User: What surface does this minibinder cover on the archaeal ribbon-helix-helix protein CopG domain-containing protein?

Target: MTEVISTRIPDEVAKDLREIEKEEKTDRATVIRKLLAKAIEQWKMDHALRLYQEGKVTLWRAARMAGVTIREMMEQAAKQRVQFKYTEKDLEEDIKAALTE

Starting binder: SKRALRRAQKAVEIIFDVILRYSDEGKLDEPEVQEMIRRQSRKLEKYVDTEMRDLLTPEQRRLIKAAIEQLKAADIDGVEEALLAVDAALAQ

A model of the two together, with the target as the first chain:
């Protein structure tokens, strides 16, 4: 099922859209759909990574939220990862918390 | 219950995060790391078999124990496949 949405855009954005249409040799609707899909994918990735970094979701859950493979999520998390230590005691505490909430 | 299954799944995910982190660091093959993963996986398995025995259906317990076996092997692809099966059961 498809939807039609309408919105006003600034003249600068419209100019940029025409430029992209010319460079990619395609129509406006195709450019808009491609750009919107990419922006939504990026938003999902950013949202999932933020929740992961806050400790609210595991990395695998973050990959499911972002709609990507676990390996792709590992790559993205590594780009933003700050080195830290995680001990077996930390692991035991996290497991206990998950099992008991 | 689905709540118990979700809690067990989250515990599996937490151990899986450790596997993924050490794999990314190139340290997953270290004996100390493997022993830690196996130790925590066996503790989780005992918890599932005891504390959650009456909280999970036989099918739910089978799915979680399959995931735990993949954790013991540190088989990333196997854990992911098993977690997808648990997710599917939770969505029903």

Reply: It covers a largely helical surface, where the target's hydrophobic Trp60, Ile70, Met74, Leu91 and Leu99 are accompanied by charged Arg61, Arg64, Glu88 and Glu92. All structures and effects here are computed, not measured. Each binder mutant is compared with the reference, the best design so far.

User: What do p.Asp17Gly and p.Leu20Gln do in helix 1?

Reply: Asp17 touches target Thr58 and hydrogen-bonds to the Leu59 backbone, while Leu20 rests against target Ile70 and Met74. The predicted effect is negative, and no reliable pose emerges. Glycine removes a hydrogen-bonding side chain, and polar glutamine probably suits the hydrophobic patch poorly.

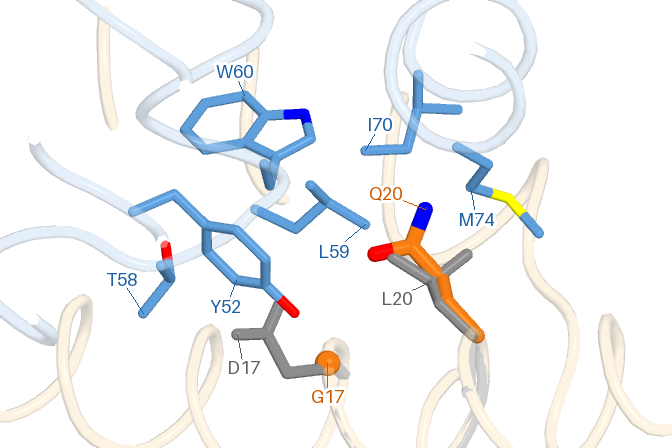
Mutations p.Asp17Gly and p.Leu20Gln are overlaid on the reference pose, old side chains gray and new orange, with target Leu59, Ile70 and Met74 blue. Each close-up shows one of several predicted models, with close polar atoms joined by dashes; the text counts only contacts that most of the models share.

User: What about p.Glu13Met with p.Leu83Trp?

Reply: Both original residues touch target Trp60, and Glu13 also bonds to target Thr58 and Arg61. The pair has a negative predicted effect, leaving placement uncertain. Losing the Arg61 salt bridge or crowding Trp60 could explain it.

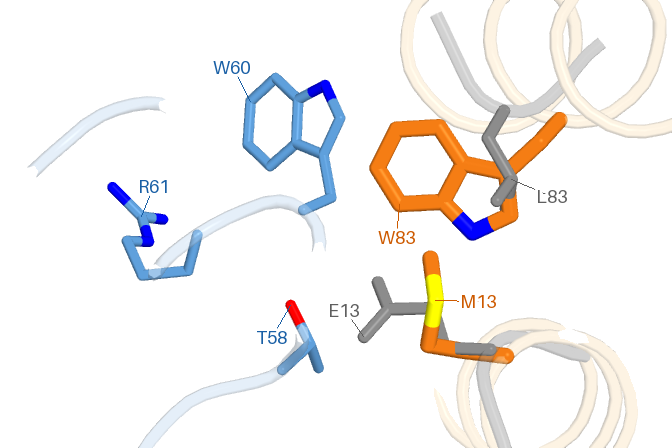
Mutations p.Glu13Met and p.Leu83Trp appear with target Thr58, Trp60 and Arg61.

User: And p.Arg6Met, p.Arg39Pro and p.Asp87Phe?

Reply: Arg6 has no steady partner. Arg39 in helix 2 forms a salt bridge with target Glu88, as Asp87 in helix 4 does with target Arg61 and Arg64. The predicted effect is strongly negative. Without a dependable model, lost charge pairing and a proline-distorted helix are only plausible causes.

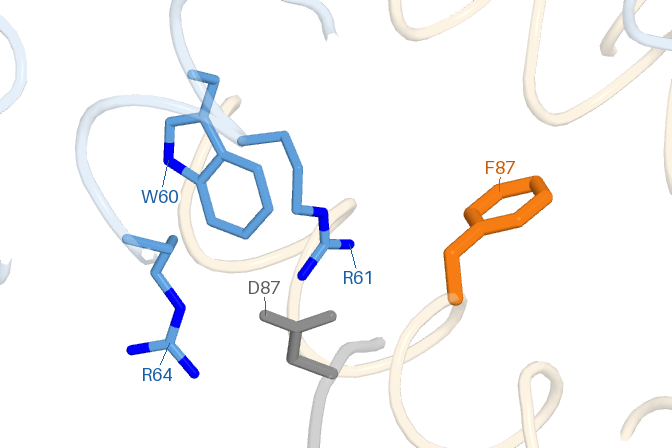
Mutation p.Asp87Phe is overlaid on the reference pose near target Trp60, Arg61 and Arg64.

User: How do p.Asp17Thr and p.Met52Val fare?

Reply: Asp17 bonds to the target's Leu59 backbone, and binder Met52 grazes target Leu99. The prediction is negative, with no trustworthy pose. Threonine may fail to reproduce that bond, though valine could also disturb helix 2.

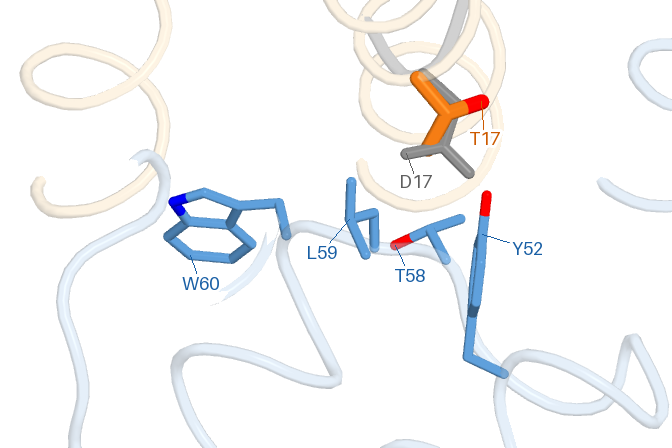
Mutation p.Asp17Thr is overlaid on the reference pose beside target Thr58 and Leu59.

User: What happens with p.Arg7His and p.Leu84Tyr?

Reply: Arg7 in helix 1 lies against target Leu99 and Glu101, and Leu84 in helix 4 against target Trp60 and Arg64. Their replacement has a negative predicted effect. The new contacts are uncertain, but histidine may lack reach, or tyrosine may be too bulky.

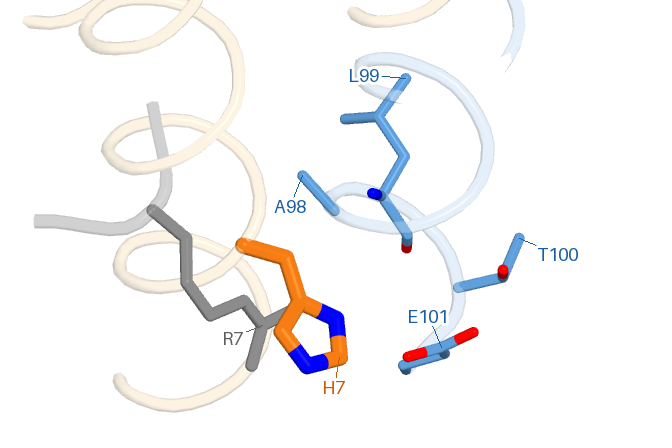
Mutation p.Arg7His appears with target Leu99 and Glu101.

User: And p.Gln9Phe with p.Leu20Val?

Reply: Gln9 hydrogen-bonds to target Arg61, and Leu20 meets target Ile70 and Met74. The effect is predicted to be negative, and the pose is unresolved. Phenylalanine cannot keep that bond, while shorter valine may underfill the patch.

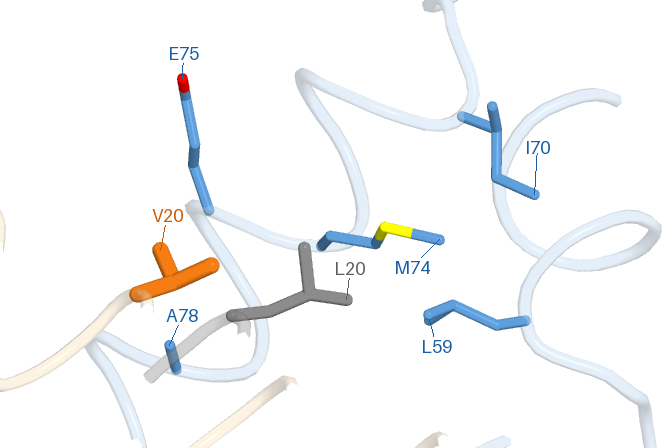
Mutation p.Leu20Val appears with target Leu59, Ile70 and Met74.

User: What of p.Arg7Phe and p.Glu80Leu?

Reply: Arg7 contacts target Leu99 and Glu101, while Glu80 in helix 4 contacts target Trp60 and Ile70. This mutant comes out negative in the prediction, without a reliable placement. Perhaps one or both sites need a polar tip.

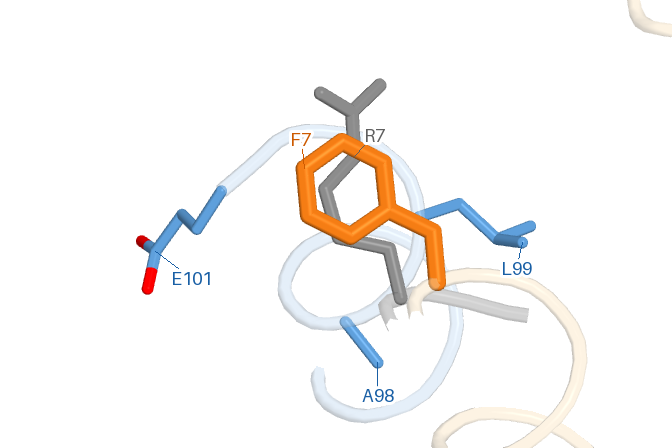
Mutation p.Arg7Phe appears with target Ala98, Leu99 and Glu101.

User: How about p.Arg6Asp with p.Asp17Met?

Reply: Arg6 lacks a stable contact, and Asp17 sits against target Thr58 and Leu59. The predicted effect is roughly neutral, so the reference stays. Met17 reaches target Tyr52, Ala77, Ala78 and Arg81. Binder Glu13 switches its hydrogen bond from target Thr58 to Tyr52, and binder Gln9 loses target Arg61, suggesting a rearrangement whose gains and losses cancel.

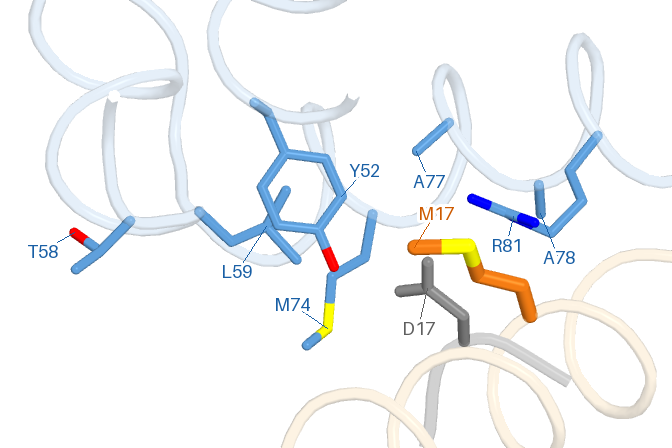
Mutation p.Asp17Met appears with target Tyr52, Ala77, Ala78 and Arg81.

User: And p.Arg6Asp with p.Arg21Phe?

Reply: Unlike the unpartnered Arg6, Arg21 hydrogen-bonds to target Tyr52 and touches target Phe84. Here the predicted effect is negative, with no dependable structure. Losing the bond may matter, although neither mutation is isolated.

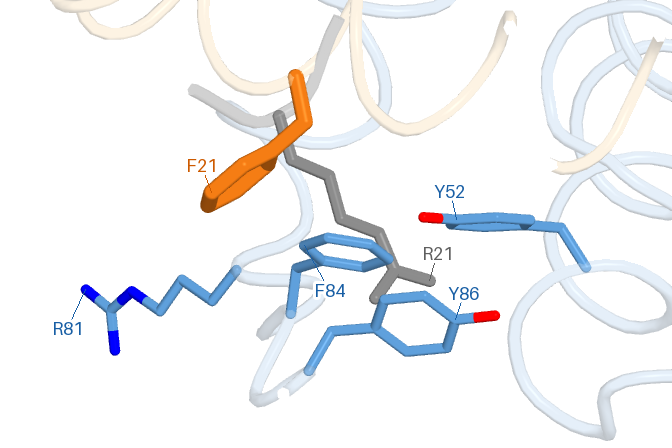
Mutation p.Arg21Phe appears with target Tyr52 and Phe84.

User: What do p.Ile15Leu, p.Arg21Tyr and p.Asp24Glu do together?

Reply: Along helix 1, Ile15 touches target Ile95, Arg21 meets target Tyr52 and Phe84, and Asp24 contacts target Met74 and pairs with Arg81. The predicted effect is positive, making this the reference. Leu15 now rests on target Leu91, Tyr21 keeps target Phe84, and Glu24 only brushes target Ala78. Binder Phe16 and Leu20 gain target Ile70 and Leu59, respectively, so better packing may outweigh the lost polar bonds.

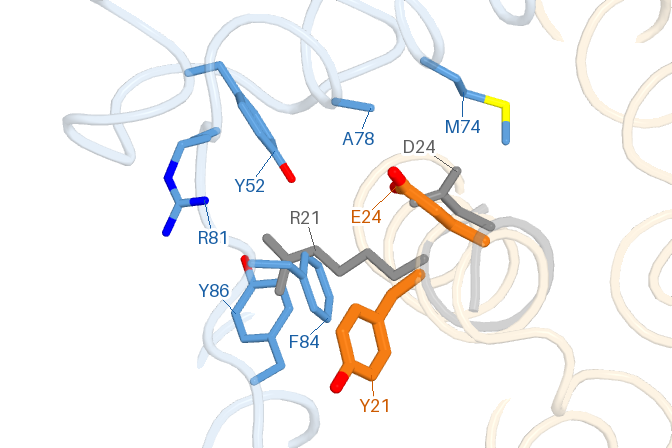
Mutations p.Arg21Tyr and p.Asp24Glu appear with target Tyr52, Ala78, Arg81 and Phe84.

User: What follows from p.Arg6Glu and p.Glu13Gln?

Reply: Arg6 has no regular partner, whereas Glu13 bonds to target Thr58 and Arg61. The prediction shows a large negative effect and no reliable pose. Glutamine keeps glutamate's shape without its charge, which points toward the lost salt bridge, though position 6 may contribute.

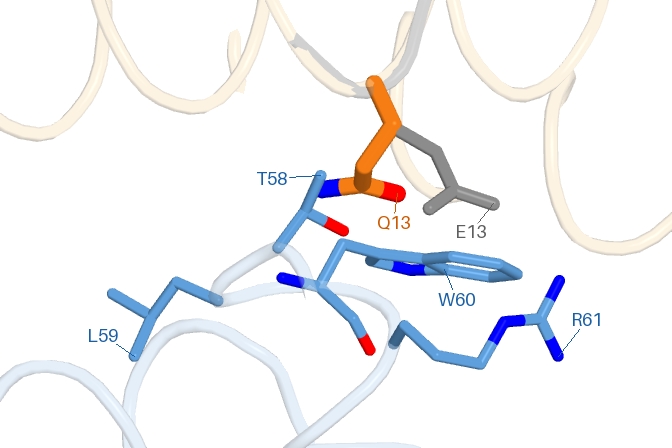
Mutation p.Glu13Gln is overlaid on the reference pose near target Thr58 and Arg61.

User: And p.Arg7Met, p.Tyr47Gln and p.Glu80Phe?

Reply: Arg7 and Tyr47 both lean on target Leu99, and Glu80 hydrogen-bonds to the target's Ile70 backbone. The combined predicted effect is strongly negative. Placement is uncertain, but Leu99 probably loses cover, and phenylalanine cannot supply the backbone bond.

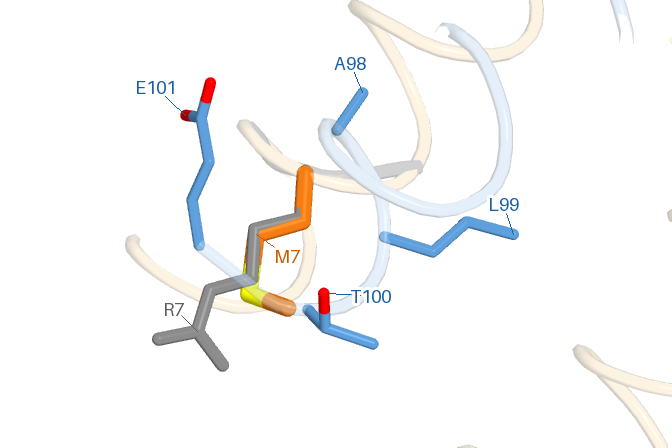
Mutation p.Arg7Met is overlaid on the reference pose beside target Leu99 and Glu101.

User: How do p.Arg7Val, p.Asp17Val and p.Asp87Pro compare?

Reply: Arg7 touches target Leu99 and Glu101, Asp17 bonds to target Leu59, and Asp87 pairs with target Arg61 and Arg64. A strongly negative effect is predicted, with the pose unresolved. Both carboxylates disappear, and proline likely disrupts helix 4.

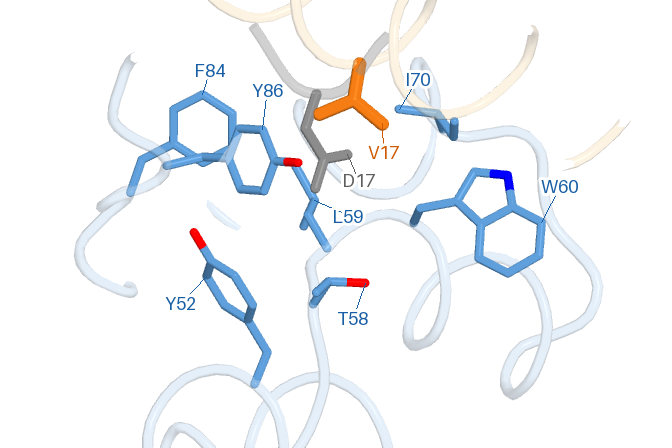
Mutation p.Asp17Val appears with target Thr58, Leu59 and Phe84.

User: What about p.Arg7Gln with p.Glu24Ile?

Reply: Arg7 lies against target Leu99 and Glu101, while Glu24 scarcely reaches target Ala78. The pair's predicted effect is positive, and both mutations enter the reference. Gln7 retains target Leu99, Ile24 settles onto target Met74 and Ala78, and binder Ile76 gains target Arg71 and Met74. Isoleucine plausibly suits this nonpolar patch better, though the credit cannot be divided.

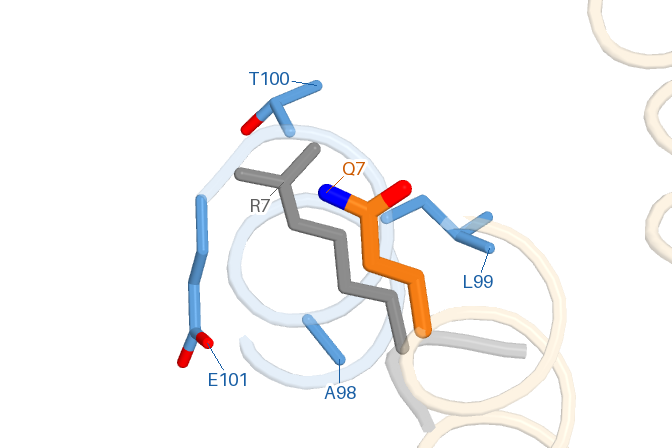
Mutation p.Arg7Gln appears with target Leu99 and Glu101.

User: And p.Tyr21Arg with p.Glu80Asp?

Reply: In this reference, Tyr21 only grazes target Phe84. Glu80 touches target Trp60, pairs with Arg64 and bonds to the Ile70 backbone. The predicted effect is positive, so this mutant becomes the reference. Arg21 regains its hydrogen bond to target Tyr52, and Asp80 forms one to target Trp60 while still touching Ile70. These bonds may more than repay those lost.

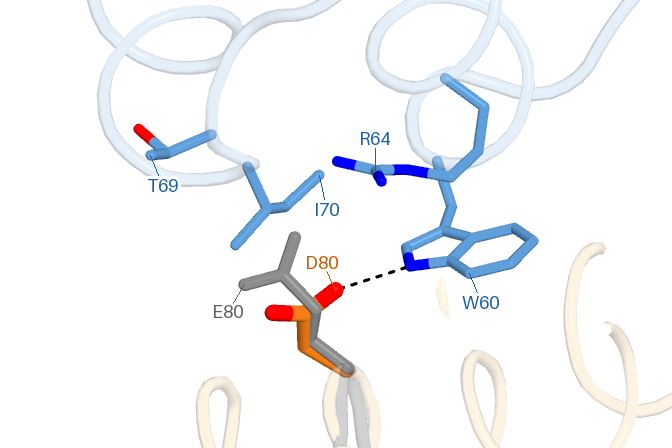
Mutation p.Glu80Asp appears with target Trp60, Arg64 and Ile70.

User: What happens with p.Asp80Glu and p.Leu84Ala?

Reply: Asp80 hydrogen-bonds to target Trp60, and Leu84 covers target Trp60 and Arg64. The predicted effect is negative and large. Glu80 bonds to the target's Ile70 backbone instead, and Ala84 hardly reaches leucine's former partners. Since earlier references tolerate Glu80, lost packing seems the likelier cause, though it is not isolated.

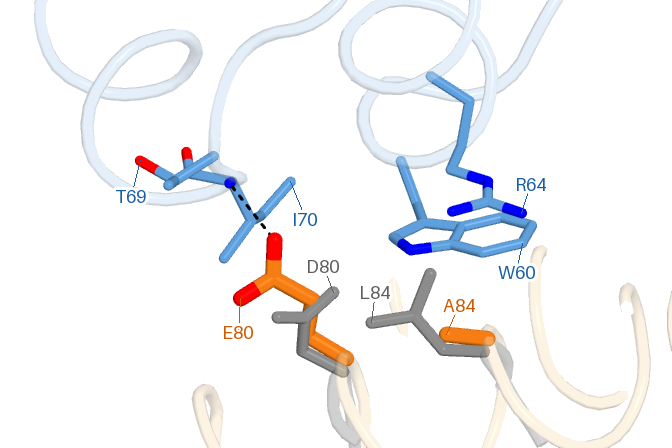
Mutations p.Asp80Glu and p.Leu84Ala appear with target Trp60, Arg64 and Ile70.

User: Which design is best overall?

Reply: The reference carrying p.Arg7Gln, p.Ile15Leu, p.Asp24Ile and p.Glu80Asp, with Arg21 restored. Relative to the start, the predicted effect is strongly positive.

Final binder: SKRALRQAQKAVEILFDVILRYSIEGKLDEPEVQEMIRRQSRKLEKYVDTEMRDLLTPEQRRLIKAAIEQLKAADIDGVDEALLAVDAALAQ

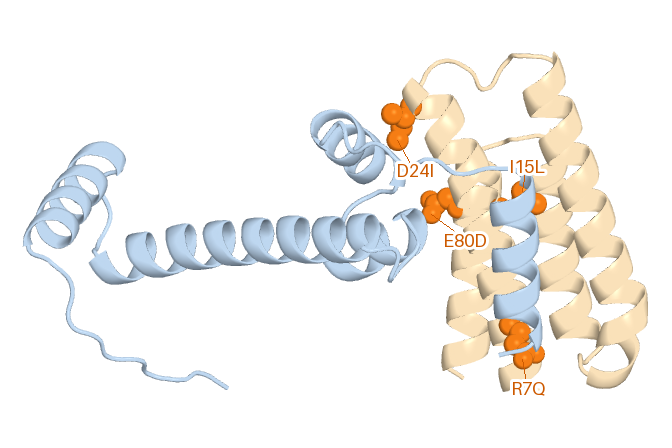
The final complex shows the target pale blue, the binder pale orange and side chains differing from the start as orange spheres.

User: What does this target want from a binder?

Reply: The predictions favor acidic binder residues at 13 and 87 facing target Arg61, aspartate at 17 for the target's Leu59 backbone, and Arg21 and Asp80 hydrogen-bonding to target Tyr52 and Trp60. They also favor hydrophobic cover: Phe16, Leu83 and Leu84 around target Trp60, Leu20 and Ile24 over target Met74, and Leu15 on target Leu91. Binder Gln7 and Tyr47 flank target Leu99, while binder Arg39 and Lys43 complement target Glu88 and Glu92.

They disfavor mutants that neutralize binder positions 13 or 87, shrink or enlarge Leu84, make Leu20 shorter or polar, or put proline into helices. Because the mutations come in combinations, each single-position preference remains an inference.